Student: The target is the copper chaperone PCu(A)C from Sulfuriflexus, possibly just one domain of it: MNRPFIFLALLANLLFSPLSRASELSIEDAWIREAPPVSKVQAAYMLIHNRSSDDIAITSASSPLFTRIEFHRTEMTNGLMRMLQEDTLTIPAKGEKHLQPDGTHMMLFNPQRPLKAGDKVPVTLRLGEHGNFAFEVTVKKAGDEAHHPHQHH

The starting binder is a nanobody, numbered sequentially along its chain: QVQLQESGGGLVQAGGSLRLSCAASGRTFDIFAVGWFRQAPGKEREFVATVITVLDYTVYADFVKGRFTLSRDNAKNMVYLQMNSLKPEDTAVYYCGANLFGGSVNDPRTFDYWGQGTQVTVSS

Here is the predicted structure of the unmutated complex.
Amino acid sequence: MNRPFIFLALLANLLFSPLSRASELSIEDAWIREAPPVSKVQAAYMLIHNRSSDDIAITSASSPLFTRIEFHRTEMTNGLMRMLQEDTLTIPAKGEKHLQPDGTHMMLFNPQRPLKAGDKVPVTLRLGEHGNFAFEVTVKKAGDEAHHPHQHH
Amino acid sequence: QVQLQESGGGLVQAGGSLRLSCAASGRTFDIFAVGWFRQAPGKEREFVATVITVLDYTVYADFVKGRFTLSRDNAKNMVYLQMNSLKPEDTAVYYCGANLFGGSVNDPRTFDYWGQGTQVTVSS
Repeated sequence: MNRPFIFLALLANLLFSPLSRASELSIEDAWIREAPPVSKVQAAYMLIHNRSSDDIAITSASSPLFTRIEFHRTEMTNGLMRMLQEDTLTIPAKGEKHLQPDGTHMMLFNPQRPLKAGDKVPVTLRLGEHGNFAFEVTVKKAGDEAHHPHQHH
Repeated sequence: QVQLQESGGGLVQAGGSLRLSCAASGRTFDIFAVGWFRQAPGKEREFVATVITVLDYTVYADFVKGRFTLSRDNAKNMVYLQMNSLKPEDTAVYYCGANLFGGSVNDPRTFDYWGQGTQVTVSS
């Protein structure tokens, strides 16, 4: 009766191992820049922390509210400023990556409906062997005025 | 098809200010970047400032940084260039350009559509 107990304990340990790395990411200050209703692309910015002892590669991102999400980097090459797509975004072990306009940023293509400031957008990051990480991003107004947030009519 | 029209040029004394406007029409949702360039007689068209529309991020040429400010009114499809502390060497025809397909945003050769230009003359 007590001999099968050892096998059950080993199996329970295997069931919990592979998903712990996704929980070691955290997202800070995430927002999607509001765009005119006819726009086919929007940008998102955030700070991604990796609290694990391994580099974490983000191999893709998705949202049900967009047809496609890509990572891009703004860089200077031979005096020319360009935007280049990145296939994989690596967050260093015990480190962070800041997504911002003059560096790496997230591009969200073909919104399924116009998105307004205050709207919440679910985003899923695929981390290859480390599983998936899901979080929520708020749409915010571009070019904040000095006086008032935009009022709903 | 994108159409661009500049306005707001003119004659101003050194130290003065002007605000240039660029009105965009047509398939404006395809625009990746809108830029201001200038051309003095006998010189090549020179980068001044460009906004990458999806990022709302503006790149300025070193020589105008701090004196010129690019801004937008998306509801009106307008791009503005506020030019302060103008100098005689700022005298040029100023062009608004649209880049639809990306690539470089400070190279006039990557811009697909241009306005007719507006003359800015700064007297001493």

Which site are we looking at?

Tutor: A target surface of strands and loops, including R33, V41 to A43, G79 to L84, P101, D102, H105 and M107. All structures and binding outcomes here are computed, not measured. The starting design, our first baseline, has no reliable placement on the target, so its contacts are unknown.

Student: Take V to D at position 59, in the binder's CDR2. Which way does predicted binding move?

Tutor: Downward. The mutant has no reliable placement either, so contacts can't explain the drop.

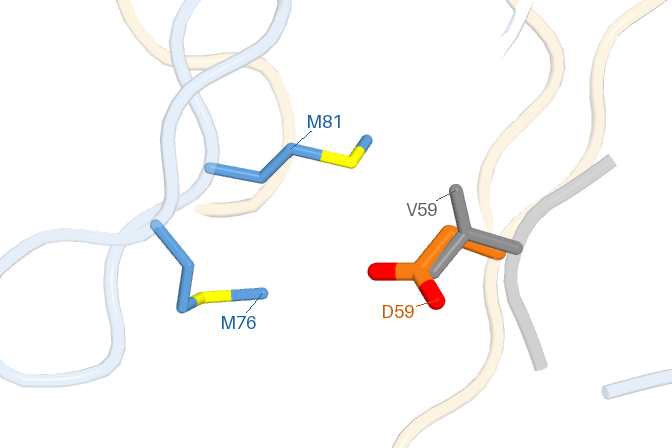
V to D at position 59 near target M76 and M81, with the old side chain gray, the new one orange and target residues blue. In every panel, a dashed line is a polar contact in that particular model; the text follows the consensus of the predictions, so the two can differ.

Student: Is binding worse or better with V to T at position 105, in CDR3?

Tutor: Worse, as predicted. Threonine keeps valine's shape but adds polarity, which may be unwelcome here, though the pose remains uncertain.

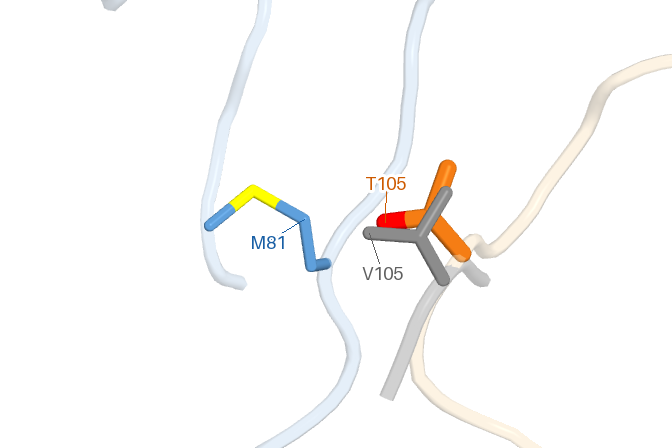
V to T at position 105, with target M81.

Student: Does S to G at position 104, also in CDR3, disrupt association?

Tutor: Yes, predicted association weakens, and the placement is still unresolved. Glycine might make the loop too flexible.

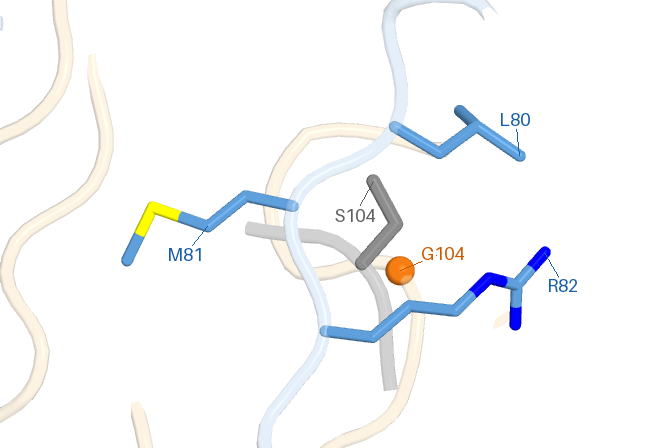
S to G at position 104, with target L80, M81 and R82.

Student: What direction does G to N at position 103, next door, take us?

Tutor: Neither up nor down. Predicted binding is about the same, no dependable pose appears, and the baseline stays.

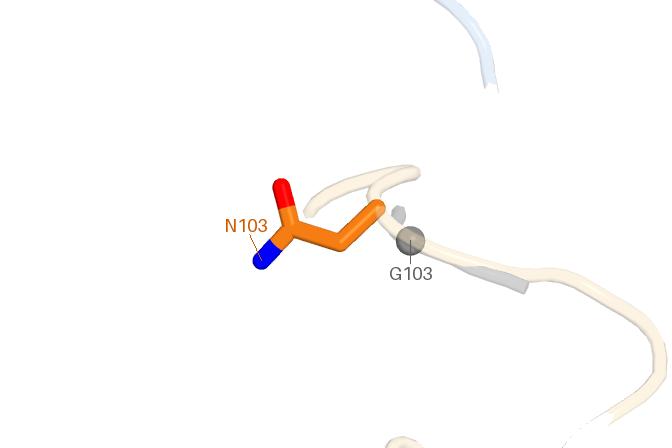
G to N at position 103, with no target residue close enough to draw.

Student: Is V to L at position 54, in CDR2, better or worse?

Tutor: It is predicted to be worse. Leucine may be too long, but there are no trustworthy contacts to confirm that.

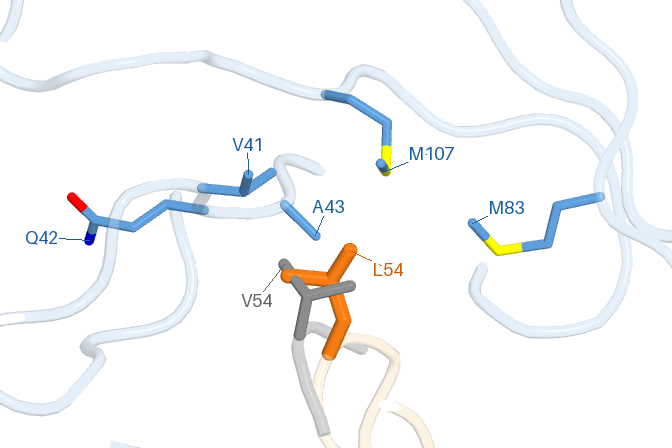
V to L at position 54, with target V41, Q42, A43, M83 and M107.

Student: Does D to N at position 56, in the same loop, interfere with binding?

Tutor: Yes, modelled binding suffers, again without a settled pose. The size hardly changes, so the negative charge may matter.

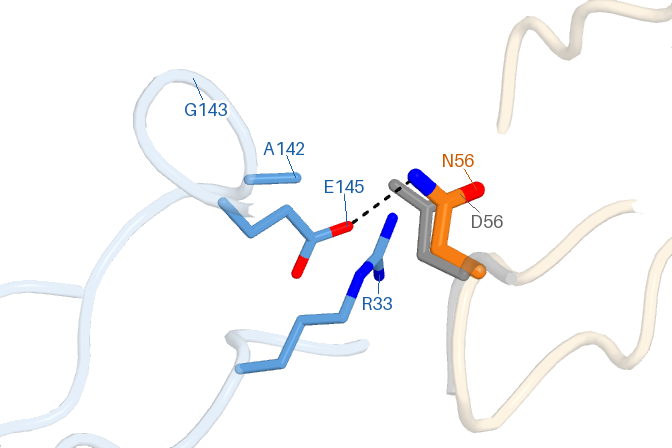
D to N at position 56, with target R33, A142, G143 and E145.

Student: Which way does binding go with F to Q at position 32, in CDR1?

Tutor: Sharply upward in the predictions, and this mutant becomes the baseline. The binder now takes a definite pose, with CDR2 reaching target R33, P101 and D102, and CDR3 lying along target G79 to M81. Its Q32 makes no consistent target contact, so the gain isn't directly explained. Removing the bulky ring may let the loops settle.

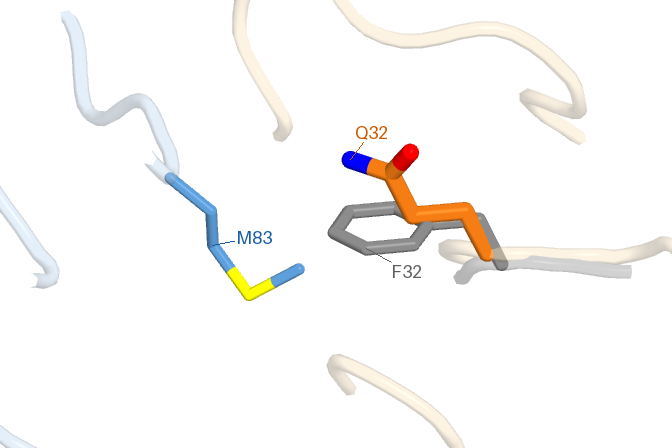
F to Q at position 32, with target M83.

Student: With that glutamine lacking a regular partner, is Q to D at position 32 worse or better?

Tutor: Worse, by prediction. Aspartate finds no lasting partner either, and binder L55 loses its contact with target P101. The effect looks indirect, perhaps a shorter, charged side chain shifting the neighbouring loop.

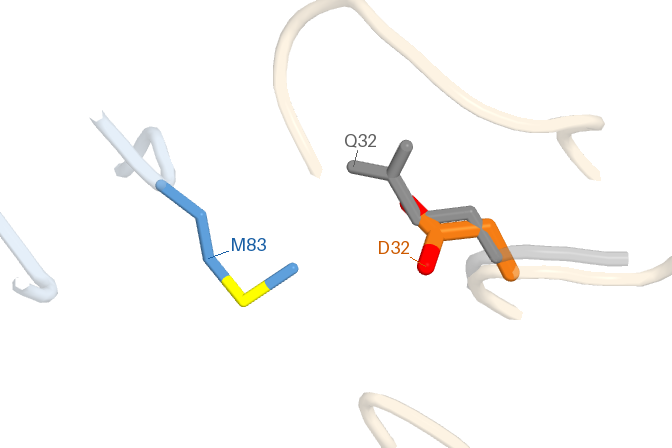
Q to D at position 32, with target M83.

Student: Suppose Q to D at position 32 comes with Y to W at position 57, in CDR2. Is association disrupted?

Tutor: In the baseline, Q32 has no regular partner, while Y57 rests against target M81, P101 and D102. With both mutations, predicted association is severely disrupted and the pose becomes unreliable. The aspartate alone costs less, so tryptophan's bulk probably adds to the damage, though we don't see it separately.

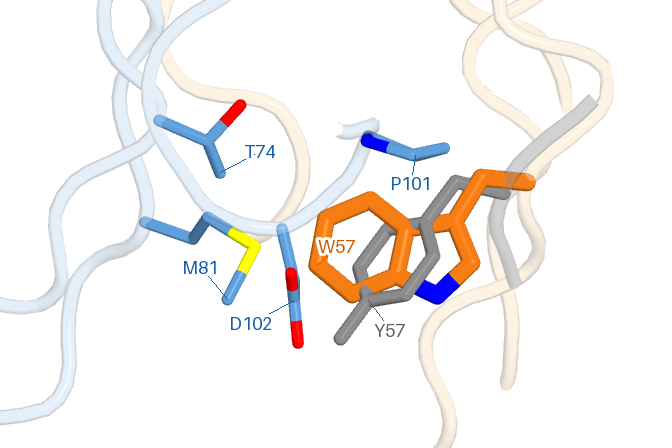
Y to W at position 57, with target T74, M81, P101 and D102.

Student: And Y to D at position 57 alone, replacing the ring that meets those three target residues? Up or down?

Tutor: Far down in predicted binding, with no dependable pose left. Aspartate offers little nonpolar surface and would probably put a negative charge near target D102.

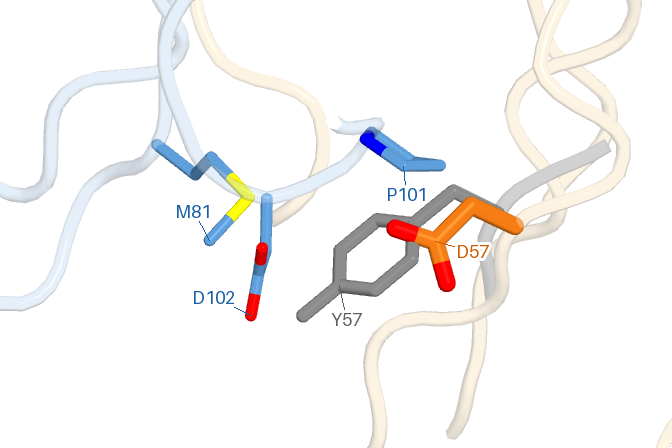
Y to D at position 57, laid onto the baseline's pose, with target M81, P101 and D102.

Student: Is it worse or better to combine D to Y at position 56 with N to F at position 106, in CDR3?

Tutor: Binder D56 lies against target R33 and forms a salt bridge with it. Binder N106 hydrogen-bonds to the backbone of target G79 and M81 and touches L80. The double mutant is predicted to be much worse and loses its defined placement. Neither ring can reproduce those polar interactions, a plausible cause, but we can't divide the blame.

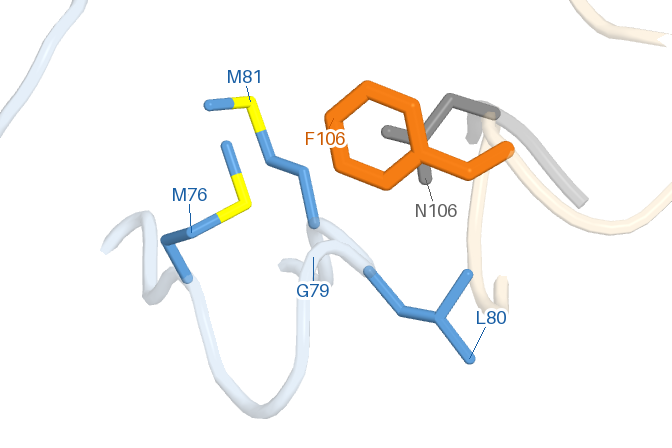
N to F at position 106, laid onto the baseline's pose, with target M76, G79, L80 and M81.

Student: Does Y to R at position 57 disrupt association? The tyrosine there touches target M81, P101 and D102.

Tutor: Yes, heavily in the predictions, and the pose is no longer trustworthy. You might expect arginine to pair with target D102, but both charges fare badly here. The position seems to prefer an uncharged side chain of moderate size.

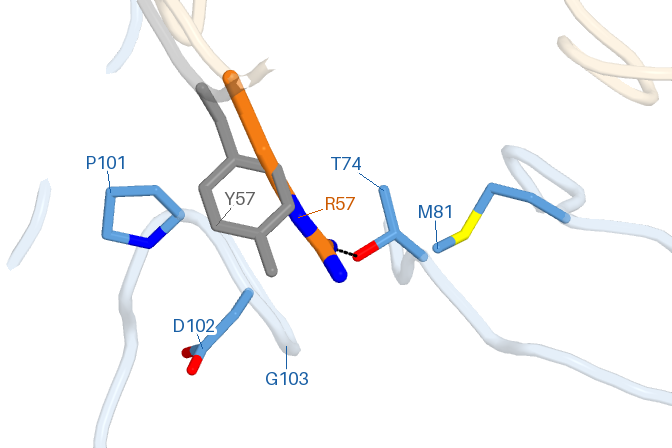
Y to R at position 57, with target T74, M81, P101, D102 and G103.

Student: Which direction does S to T at position 104 send binding?

Tutor: The serine only grazes target L80, M81 and R82. With threonine, predicted binding improves, giving a new baseline. Binder T104 sits against target L80, binder G103 gains a backbone-to-backbone hydrogen bond with target M83, and binder N106 now leans on target M81, although binder D107 loses L80. The added methyl group probably supplies packing and steadies the loop, which also fits glycine's poorer showing.

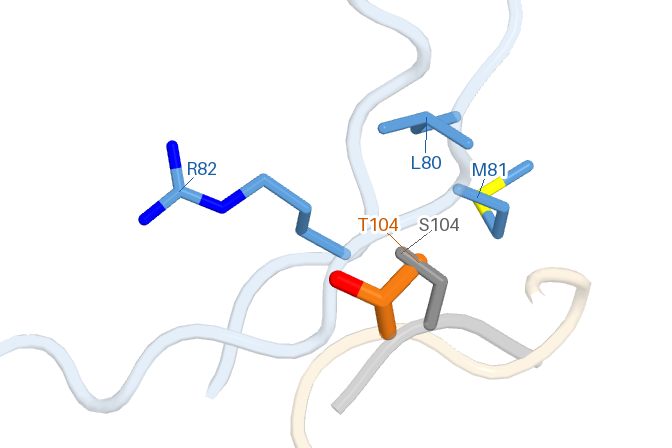
S to T at position 104, with target L80, M81 and R82.

Student: Is G to E at position 103 worse or better, given that glycine's backbone bond to target M83?

Tutor: Better, as modelled, and it is carried forward. The bond survives, the glutamate rests against target L84, and binder D107 regains target L80. A long side chain apparently adds contact without disturbing the backbone pairing. Asparagine makes no difference here, but it is shorter and belongs to a design without a settled pose.

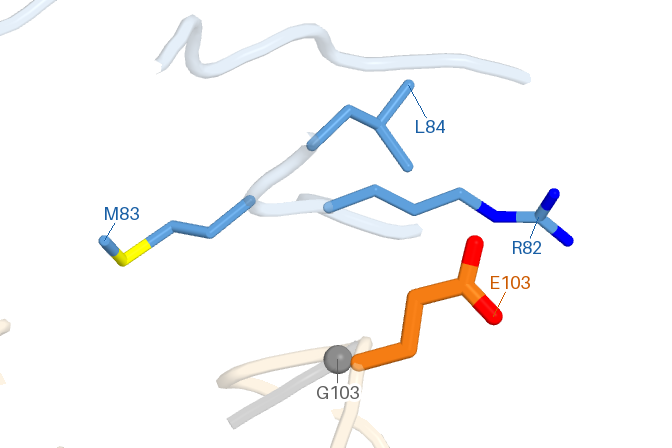
G to E at position 103, with target R82, M83 and L84.

Student: Does V to M at position 54 disrupt association?

Tutor: The valine nestles against target V41, Q42 and M107. Yes, replacing it is predicted to disrupt association greatly. Methionine keeps V41 and M107 and gains a backbone hydrogen bond to target R33, but loses Q42. Since leucine also does worse, this spot probably suits a compact, branched side chain.

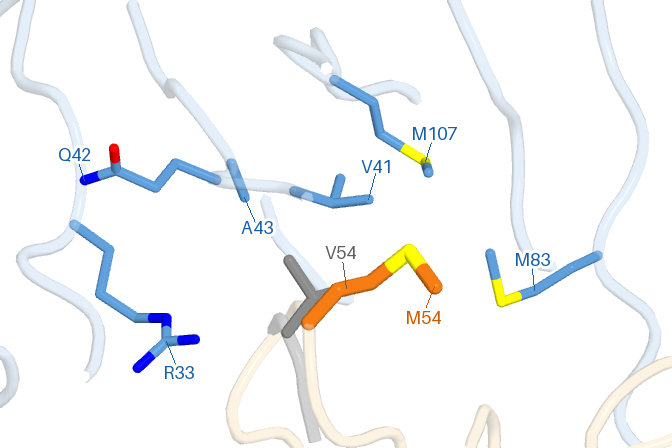
V to M at position 54, with target R33, V41, Q42, A43, M83 and M107.

Student: Which way does binding move with Y to L at position 57 plus D to I at position 107, in CDR3?

Tutor: In the current baseline, Y57 contacts target P101 and D102, and D107 contacts target L80. Predicted binding goes up, and both mutations join the baseline. The leucine meets target T74 and D102, while the isoleucine only brushes L80. Binder Q32 now reaches target M83, and binder L55 loses a backbone hydrogen bond to target Y45. Leucine fits the idea of an uncharged, moderately sized residue at 57, but neither mutation can be credited alone.

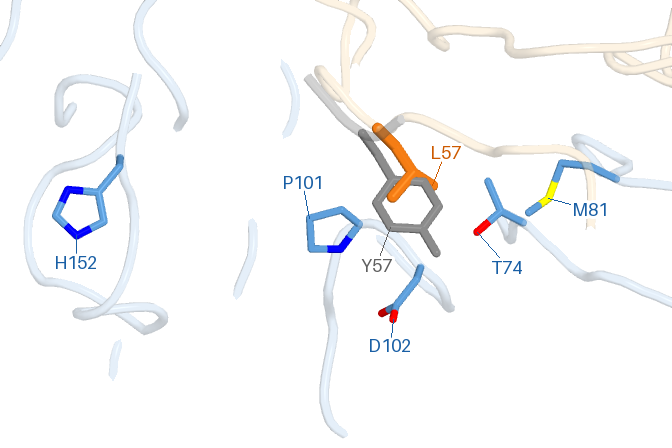
Y to L at position 57, with target T74, M81, P101, D102 and H152.

Student: Is F to Y at position 101, in the binder's CDR3, worse or better?

Tutor: The phenylalanine has no consistent target contact, and the answer is neither: predicted binding is about the same, so the baseline stays. Tyrosine finds no partner either, which may be why its hydroxyl matters little. A salt bridge appears between binder D30 and target K40, without an overall gain.

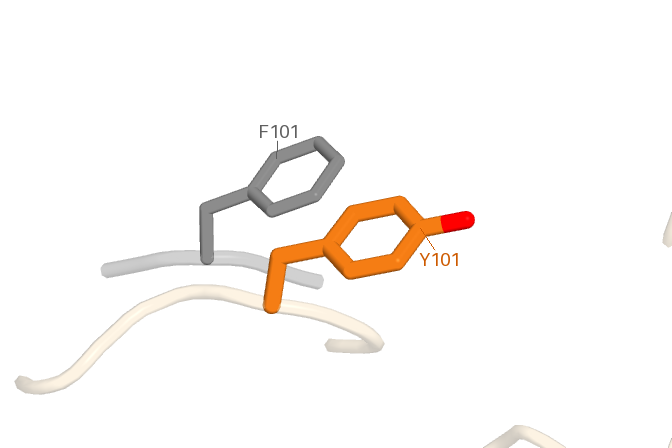
F to Y at position 101, with no target residue close enough to draw.

Student: Which design comes out best overall?

Tutor: The one with F to Q at position 32, Y to L at position 57, G to E at position 103, S to T at position 104 and D to I at position 107. It has a confidently modelled interface and far better predicted binding than the start: QVQLQESGGGLVQAGGSLRLSCAASGRTFDIQAVGWFRQAPGKEREFVATVITVLDLTVYADFVKGRFTLSRDNAKNMVYLQMNSLKPEDTAVYYCGANLFGETVNIPRTFDYWGQGTQVTVSS

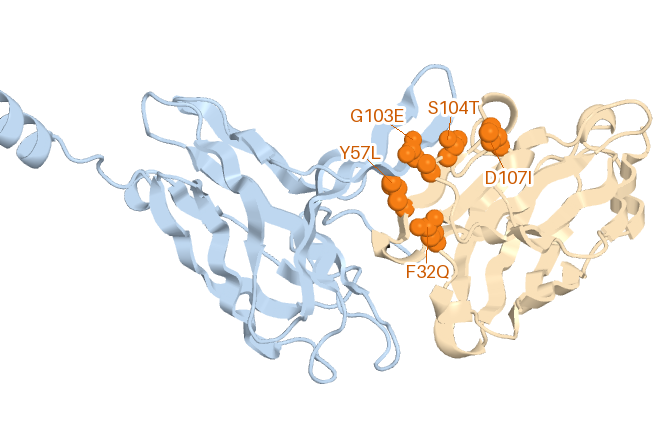
The whole final complex, target pale blue and binder pale orange, with side chains that differ from the start as orange spheres.

Student: So what does this target want from a binder?

Tutor: The predictions favor a CDR3 that pairs with the target's backbone from G79 to M83. Binder E103 and V105 make backbone hydrogen bonds with target M83 and M81 respectively, and binder N106 bonds to the backbone of G79 and M81. Side chains complete the fit: binder T104 against target L80, and binder E103 against target L84 and in a salt bridge with R82.

They also favor nonpolar cover for the target's methionines. Binder V59 and V105 meet M81, which may explain why polar replacements fare worse, while binder I52, V105 and Q32 meet M83. Binder position 54 suits a compact valine against target V41, Q42 and M107, position 56 a negative charge for target R33, and position 57 an uncharged residue such as leucine or tyrosine. Binder F29 and L55 add contacts with target V38 and H105. The binder's framework R72 lies near target R33, a possible repulsion that remains untested.

The predictions argue against phenylalanine or aspartate at binder position 32, longer side chains at 54, either charge and probably tryptophan at 57, glycine at 104, and trading the polar residues at 56 and 106 together for aromatic rings.